An arginine on a strand of the bacterial DUF2147 domain-containing protein marks the site bound in these models, just after a loop rich in leucine and isoleucine. The binder is an antibody Fv.

Target sequence: MRNFLTTIVLVLAVSLSAHAQSIVGKWKTIDDSTGKEKSIVEIYEKDGKYYGQVKKLLNPSKPNPKCDNCEGDEKGKPIEGLVIIKDLQKKGSEYTGGKITDPESGKQYKCTVKLNGKDKLDVRGYIGLSLIGRTQTWKKAD

Starting design: VH: QITLKESGPTLVKPTQTLTLTCTVSGFSLTKYEVNWIRQPPGKALEWLGVIEESGRKFYNAAFMSRLTITKDNSKNQVVLTMNNMDPVDTATYYCARIGDGPFALTIAYWGQGTLVTVSS VL: DIQMTQSPSSLSASVGDRVTITCKASQDVDWLFAWYQQKPGKAPKLLIYDATTRHTGVPDRFSGSGYGTDFTFTISSLQPEDIATYFCQQEYNAPYTFGQGTKLEIK

A model of the two together, with the target as the first chain:
């Protein structure tokens, strides 16, 4: 009786820890060329899809920068508050089928996202027909 | 300062294997890819392949059967190996990296290049 | 593979002239297009990326335009130091391919 109950508790605890690890939350983005923190992006789930919104710019070159090169309704909008990751769908250990916008250039890329341990997030962007792309690693924000 | 530098033999004989080393400085191979490109004398640049930060590799299909790209992140080295060299493979060989944008894929940083002559 | 055809293959012009080089892709490459300058004995230098964006430190006299299959590179007022070969490149699909080059000389 006691050994069986203890085993169930340990299994539930491990299962809950594994399910707590997801891409939902706040992430610090890093400029790979300078090593400086650029922004805080919050990833959230809505209707079975995942989105990323710029919550804060950490070292902006000017006050309240805007997405001057964005297309459509996003043109001229503040970069803080912009939803830059859209329409990711979880497929196994990866989140695929999404898009990411670079707010400085206004360019949109195909996007995949994957957890990298407990405190890191790999965000891969690519465009065109090539599978060749670039991955940034973001760090969990506290 | 970002630098890439190619090193290896400048003369190889037909059928031999070419091995070139790209030594990088000013960036991490865990953060950036390295491309190999060659230029036969007086001809267009030819993209050979890339090794990404993750270690994933993509090769130009025209060279894939005899081309291998590897790297050692701790030594800041990327290695090109090309089997069965022929006189038509005489070229200047470059290693190169993309620019600094978050998802830039355009090559912006080039090594000085090394001329490899394939001759008896 | 996407073929890149540059025109002309060589060009001679005077200092101060406007120089135009064209490049045609064999299929649509959107804006995934770049221009490079290469001086004798040197590695290529990136001038224009994303079809129209000047790379950092590139003088204003250099510009690029185009979308899809037809791309143009312009030097608005040729300078003596612009003697070089100029190459276009597509980045839409691997293998990433380059034009054969345009050799630019001063009269």

Numbering is sequential along each chain, making this arginine target R134. All structures and binding outcomes here come from computation, not measurement. Each variant is built on and compared with the incumbent, the best design so far.

## Variant 1

Heavy-chain E52W/light-chain F33L replaces a glutamate that forms a salt bridge with target R124 and hydrogen-bonds to the target G133 backbone, along with a phenylalanine that has no consistent target contact. The variant ranks far lower, and no reliable binding geometry emerges. Lost charge pairing and tryptophan's bulk are plausible causes, although the light-chain substitution may contribute.

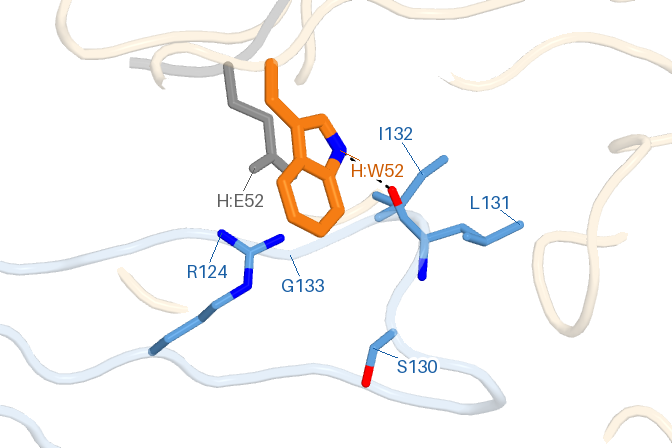
Heavy-chain E52W is shown near target R124 and G133, with the old side chain gray, the new one orange and target residues blue. Here and below, any dashes link polar atoms that lie close in one sampled model; the text counts only contacts that most of the models share.

## Variant 2

Heavy-chain E52D shortens the same partner of target R124 and G133 by one methylene. The modelled interaction gets much weaker, leaving the antibody's placement uncertain. Charge alone appears insufficient, perhaps because aspartate cannot span the same distance.

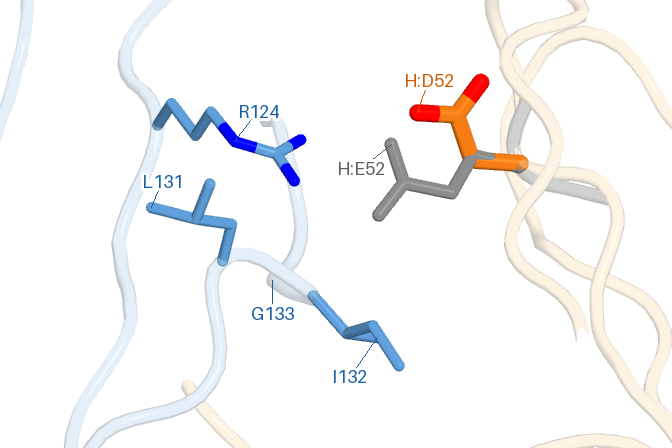
Heavy-chain E52D is overlaid on the incumbent's pose beside target R124 and G133.

## Variant 3

Heavy-chain V50G removes a side chain that rests against target I132. The modelled interface deteriorates sharply, with no dependable pose. Glycine probably leaves a cavity beside the isoleucine and may also loosen the antibody backbone.

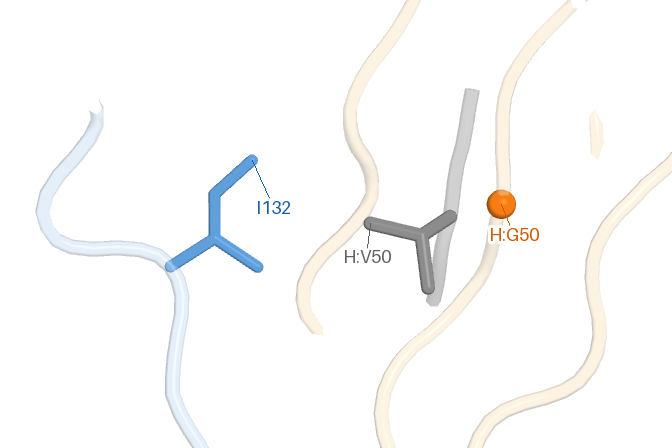
Heavy-chain V50G appears with target I132.

## Variant 4

Heavy-chain F103L replaces the CDR-H3 ring lodged among target I100, Y109, G125 and Q136. This variant is expected to be a far weaker binder and cannot be placed with confidence. Leucine is hydrophobic too, but likely lacks the breadth and flat face to cover this patch.

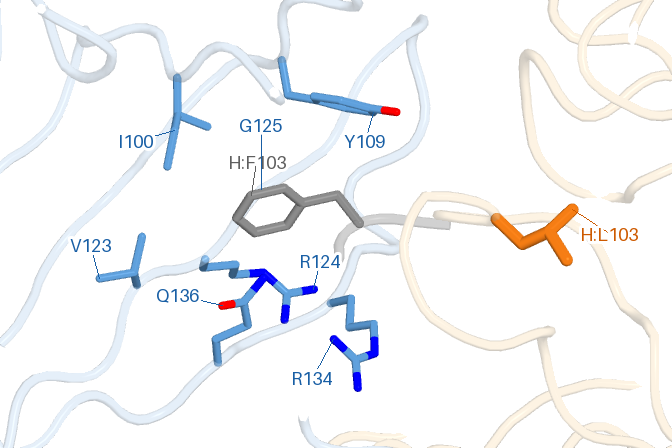
Heavy-chain F103L is overlaid on the incumbent's pose among target I100, Y109, G125 and Q136.

## Variant 5

Heavy-chain A104S adds a hydroxyl to a residue that only grazes target R134. The modelled interaction gets much stronger, and the variant becomes the incumbent.

Serine itself makes only marginal contact with target Y109 and R134. Elsewhere, heavy-chain K31 and P102 gain packing against target D32 and Q136, respectively, while heavy-chain Y32 loses its hydrogen bond to target R134 and light-chain Y96 leaves target S130. These contacts do not readily explain so large a gain, which may reflect a change in CDR-H3 conformation.

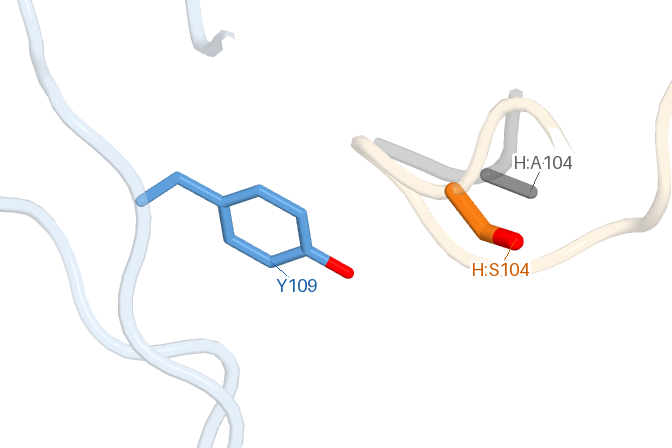
Heavy-chain A104S is shown beside target Y109.

## Variant 6

Heavy-chain G101Q adds a side chain where the backbone hydrogen-bonds to target R134. The ranking is essentially unchanged, and the incumbent stays. That bond persists, and new light-chain hydrogen bonds to target S130 may offset lost CDR-H3 contacts with target V123, R134 and Q136.

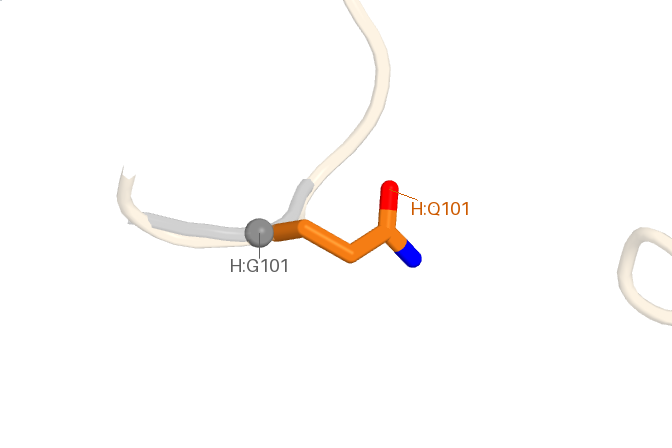
Heavy-chain G101Q is shown with no target residue near enough to draw.

## Variant 7

Heavy-chain L105I moves the branch point of a side chain lying against target I132 and G133. The modelled interface holds steady, so leucine is retained. Isoleucine keeps only the glycine contact, suggesting some latitude in the packing here.

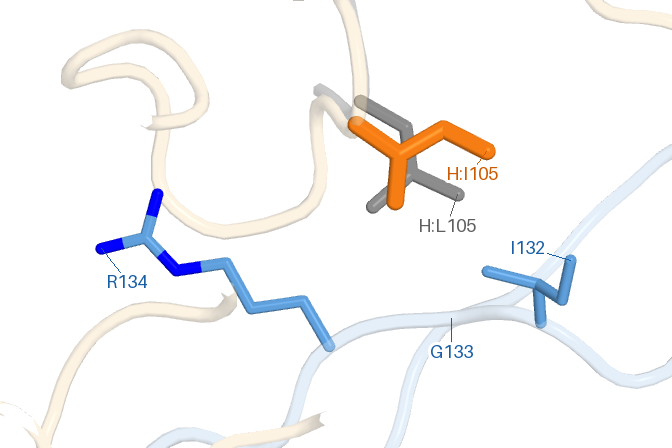
Heavy-chain L105I appears with target I132, G133 and R134.

## Variant 8

Heavy-chain F103Q puts an amide in place of the ring contacting target I100, Y109, V123, G125 and Q136. The variant ranks far lower and yields no trustworthy pose. Together with the leucine result, this suggests that the largely nonpolar patch favors a large aromatic side chain.

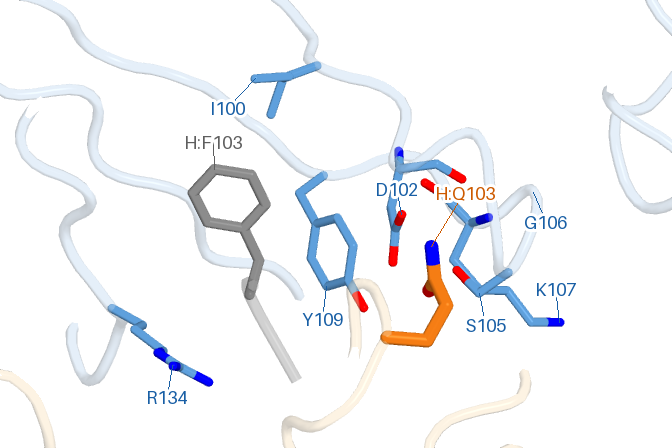
Heavy-chain F103Q is overlaid on the incumbent's pose near target I100, Y109 and R134.

## Variant 9

Heavy-chain F58Y adds a hydroxyl to the ring covering target L131 and I132. Predicted binding is about the same, and the incumbent stands. Tyrosine preserves the packing and hydrogen-bonds to the target L131 backbone, while heavy-chain D100 loses contact with target S33. The new bond may merely replace one to water.

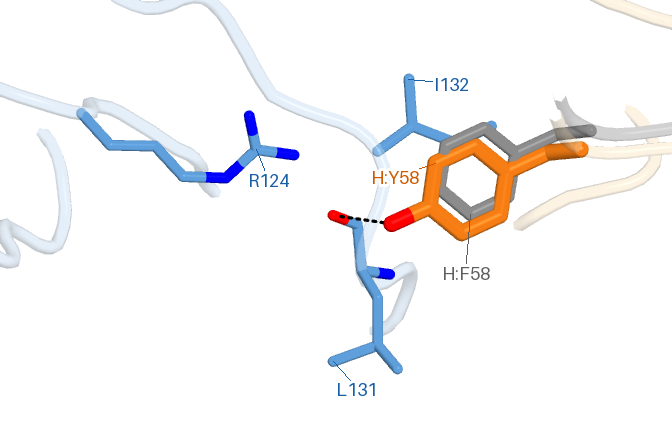
Heavy-chain F58Y is shown with target R124, L131 and I132.

## Variant 10

Heavy-chain E33N exchanges a glutamate that skims target I132 and G133 for a shorter, neutral amide. The modelled interface improves, and the substitution is carried forward.

Asparagine hydrogen-bonds to the target G133 backbone. Unlike a carboxylate, its amide can donate to a backbone carbonyl, and it costs less to bury. These advantages plausibly outweigh losing the bond from heavy-chain E53 to the target T135 backbone and the contact of heavy-chain D100 with target S33.

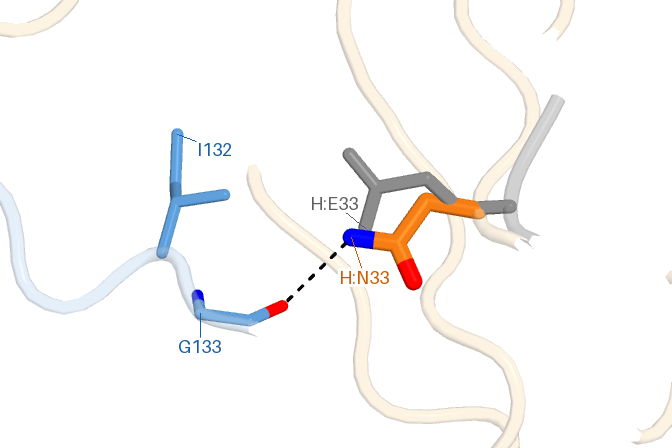
Heavy-chain E33N appears beside target I132 and G133.

## Variant 11

Heavy-chain I98V/light-chain L32A trims side chains that touch target R134 and I127, respectively. The pair ranks higher and becomes the incumbent.

Valine keeps its contact, whereas alanine scarcely reaches target I127. Target R134 gains packing from heavy-chain N33 and a hydrogen bond from the heavy-chain S104 backbone. Heavy-chain E53 regains its bond to the target T135 backbone, and light-chain Y92 releases target L129. Reduced bulk may let the heavy chain settle around the arginine, but neither substitution can be credited alone.

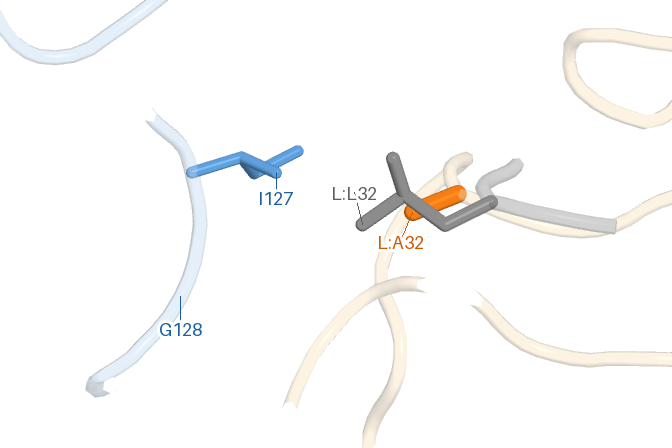
Light-chain L32A is shown with target I127 and G128.

## Variant 12

Heavy-chain F58Y recurs on the new incumbent, where phenylalanine still meets target L131 and I132. The modelled interaction is comparable, and phenylalanine stays. Tyrosine again keeps the packing and adds a bond to the target L131 backbone, apparently of little net value.

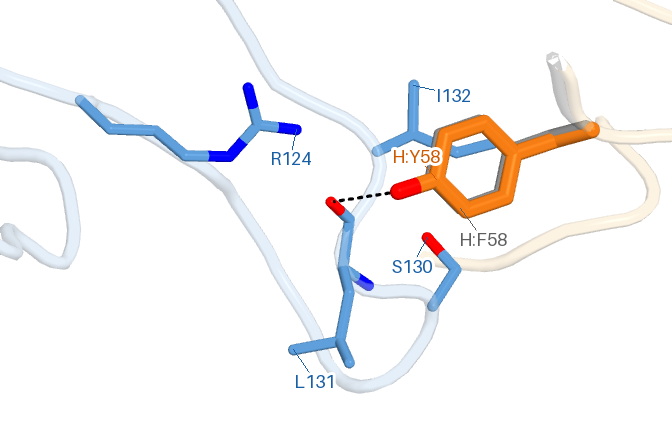
Heavy-chain F58Y appears near target S130, L131 and I132.

## Variant 13

Light-chain N93F replaces an amide that hydrogen-bonds to the backbone of target L129 and S130. The variant ranks level with the incumbent and is not adopted. Phenylalanine leans on those same residues, and light-chain Y92 recovers its backbone bond to target L129, in what seems an even exchange.

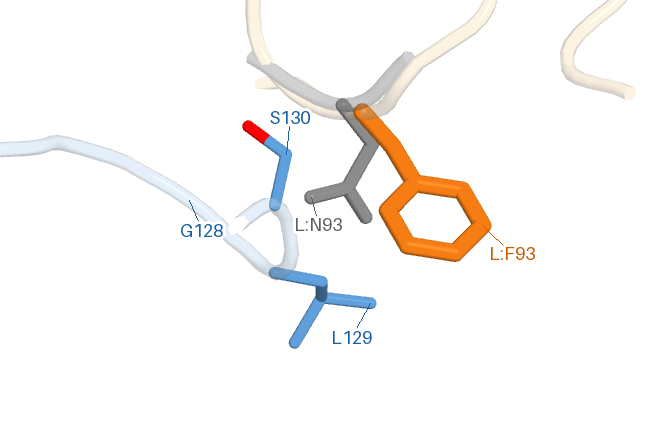
Light-chain N93F is shown along target G128, L129 and S130.

## Variant 14

Heavy-chain E53D/R56L alters a glutamate contacting target R134 and T135 and an arginine close to the like-charged target R124. Expected binding hardly moves, leaving the incumbent in place. Aspartate retains the target R134 contact and the bond to the target T135 backbone, but loses packing against that threonine. Leucine only brushes target R124. Any relief of repulsion may be small or offset by the lost packing.

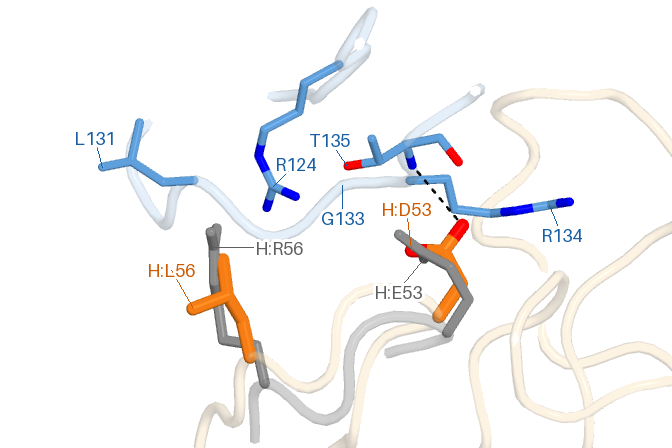
Heavy-chain E53D/R56L appears with target R124, R134 and T135.

## Variant 15

Heavy-chain F58I substitutes an aliphatic side chain for the ring against target L131 and I132. The modelled interface is about as good, and the incumbent remains. Isoleucine contacts only target I132, while heavy-chain R56 takes up target L131 through packing and a hydrogen bond to its backbone, probably compensating for the ring.

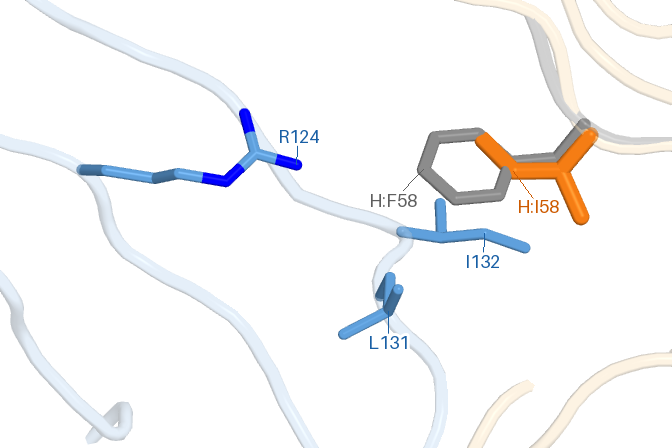
Heavy-chain F58I is shown near target R124, L131 and I132.

## Variant 16

Heavy-chain E52Q/P102L neutralizes the partner of target R124 and G133 and replaces a proline that sits against target D102 and Q136, its backbone bonded to target R134 and Q136. A weaker binder is expected, and neither substitution is kept.

Glutamine holds the bond to target G133 but loses the salt bridge. Leucine bonds through its backbone to target D102 and Q136, packing only against the former. Both lost charge and lost proline rigidity could contribute.

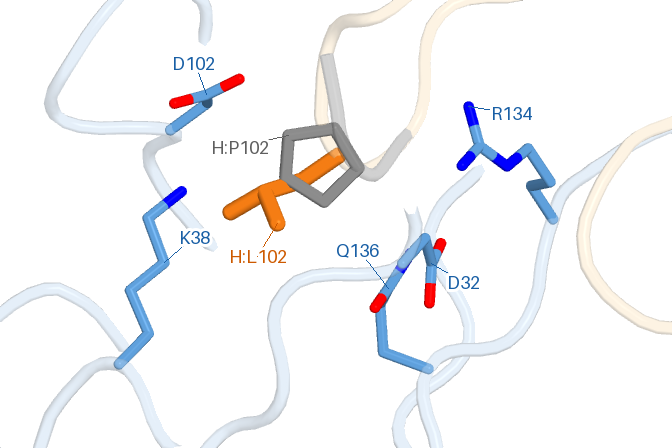
Heavy-chain P102L appears among target D102, R134 and Q136.

## Variant 17

Heavy-chain E52T/light-chain W31V changes the same glutamate and a tryptophan spanning target K107, Y109 and I127. The modelled interaction gets weaker, so the incumbent is retained.

Threonine just reaches target G133, and valine makes no lasting contact. Salt bridges form from heavy-chain K31 to target D32 and from light-chain D50 to target K107, but apparently cannot make up for the combined losses.

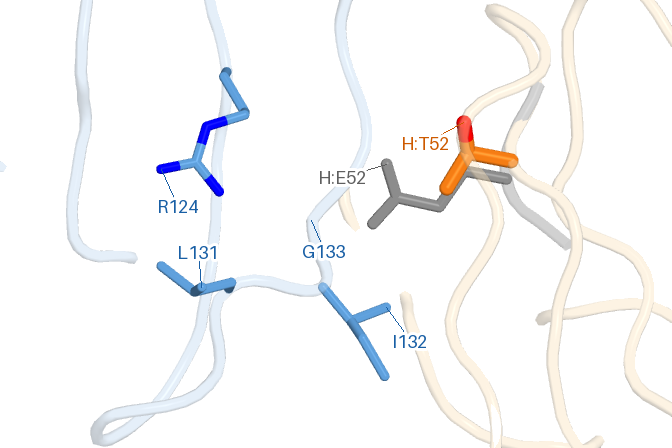
Heavy-chain E52T is shown beside target R124 and G133.

## The final design and the target's preferences

Variant 11 is the overall best, carrying heavy-chain E33N/I98V/A104S and light-chain L32A. It ranks far higher than the start, and its interface is predicted with confidence.

Final design: VH: QITLKESGPTLVKPTQTLTLTCTVSGFSLTKYNVNWIRQPPGKALEWLGVIEESGRKFYNAAFMSRLTITKDNSKNQVVLTMNNMDPVDTATYYCARVGDGPFSLTIAYWGQGTLVTVSS VL: DIQMTQSPSSLSASVGDRVTITCKASQDVDWAFAWYQQKPGKAPKLLIYDATTRHTGVPDRFSGSGYGTDFTFTISSLQPEDIATYFCQQEYNAPYTFGQGTKLEIK

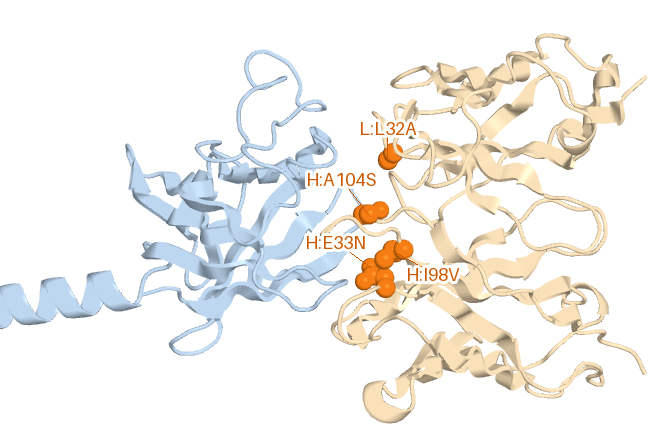
The final complex shows the target in pale blue and the binder in pale orange, with side chains that differ from the start as orange spheres.

The predictions favor an aromatic ring at heavy-chain 103 against target I100, Y109 and V123, hydrophobic packing from heavy-chain V50 against target I132, and glutamate at heavy-chain 52 to reach target R124 and G133. Around target G133 and R134, they favor a neutral amide at heavy-chain 33, serine at heavy-chain 104 and a CDR-H3 backbone that hydrogen-bonds to the arginine. Smaller side chains at heavy-chain 98 and light-chain 32 are favored as a pair.

Heavy-chain 58, 101 and 105 and light-chain 93 tolerate the alternatives tried, as do heavy-chain 53 and 56 together. Heavy-chain P102 and light-chain W31 are prudent to keep, although each is changed only alongside heavy-chain E52. The predictions argue most clearly against shortening that glutamate, stripping the side chain from heavy-chain V50, or replacing heavy-chain F103 with an aliphatic or polar residue.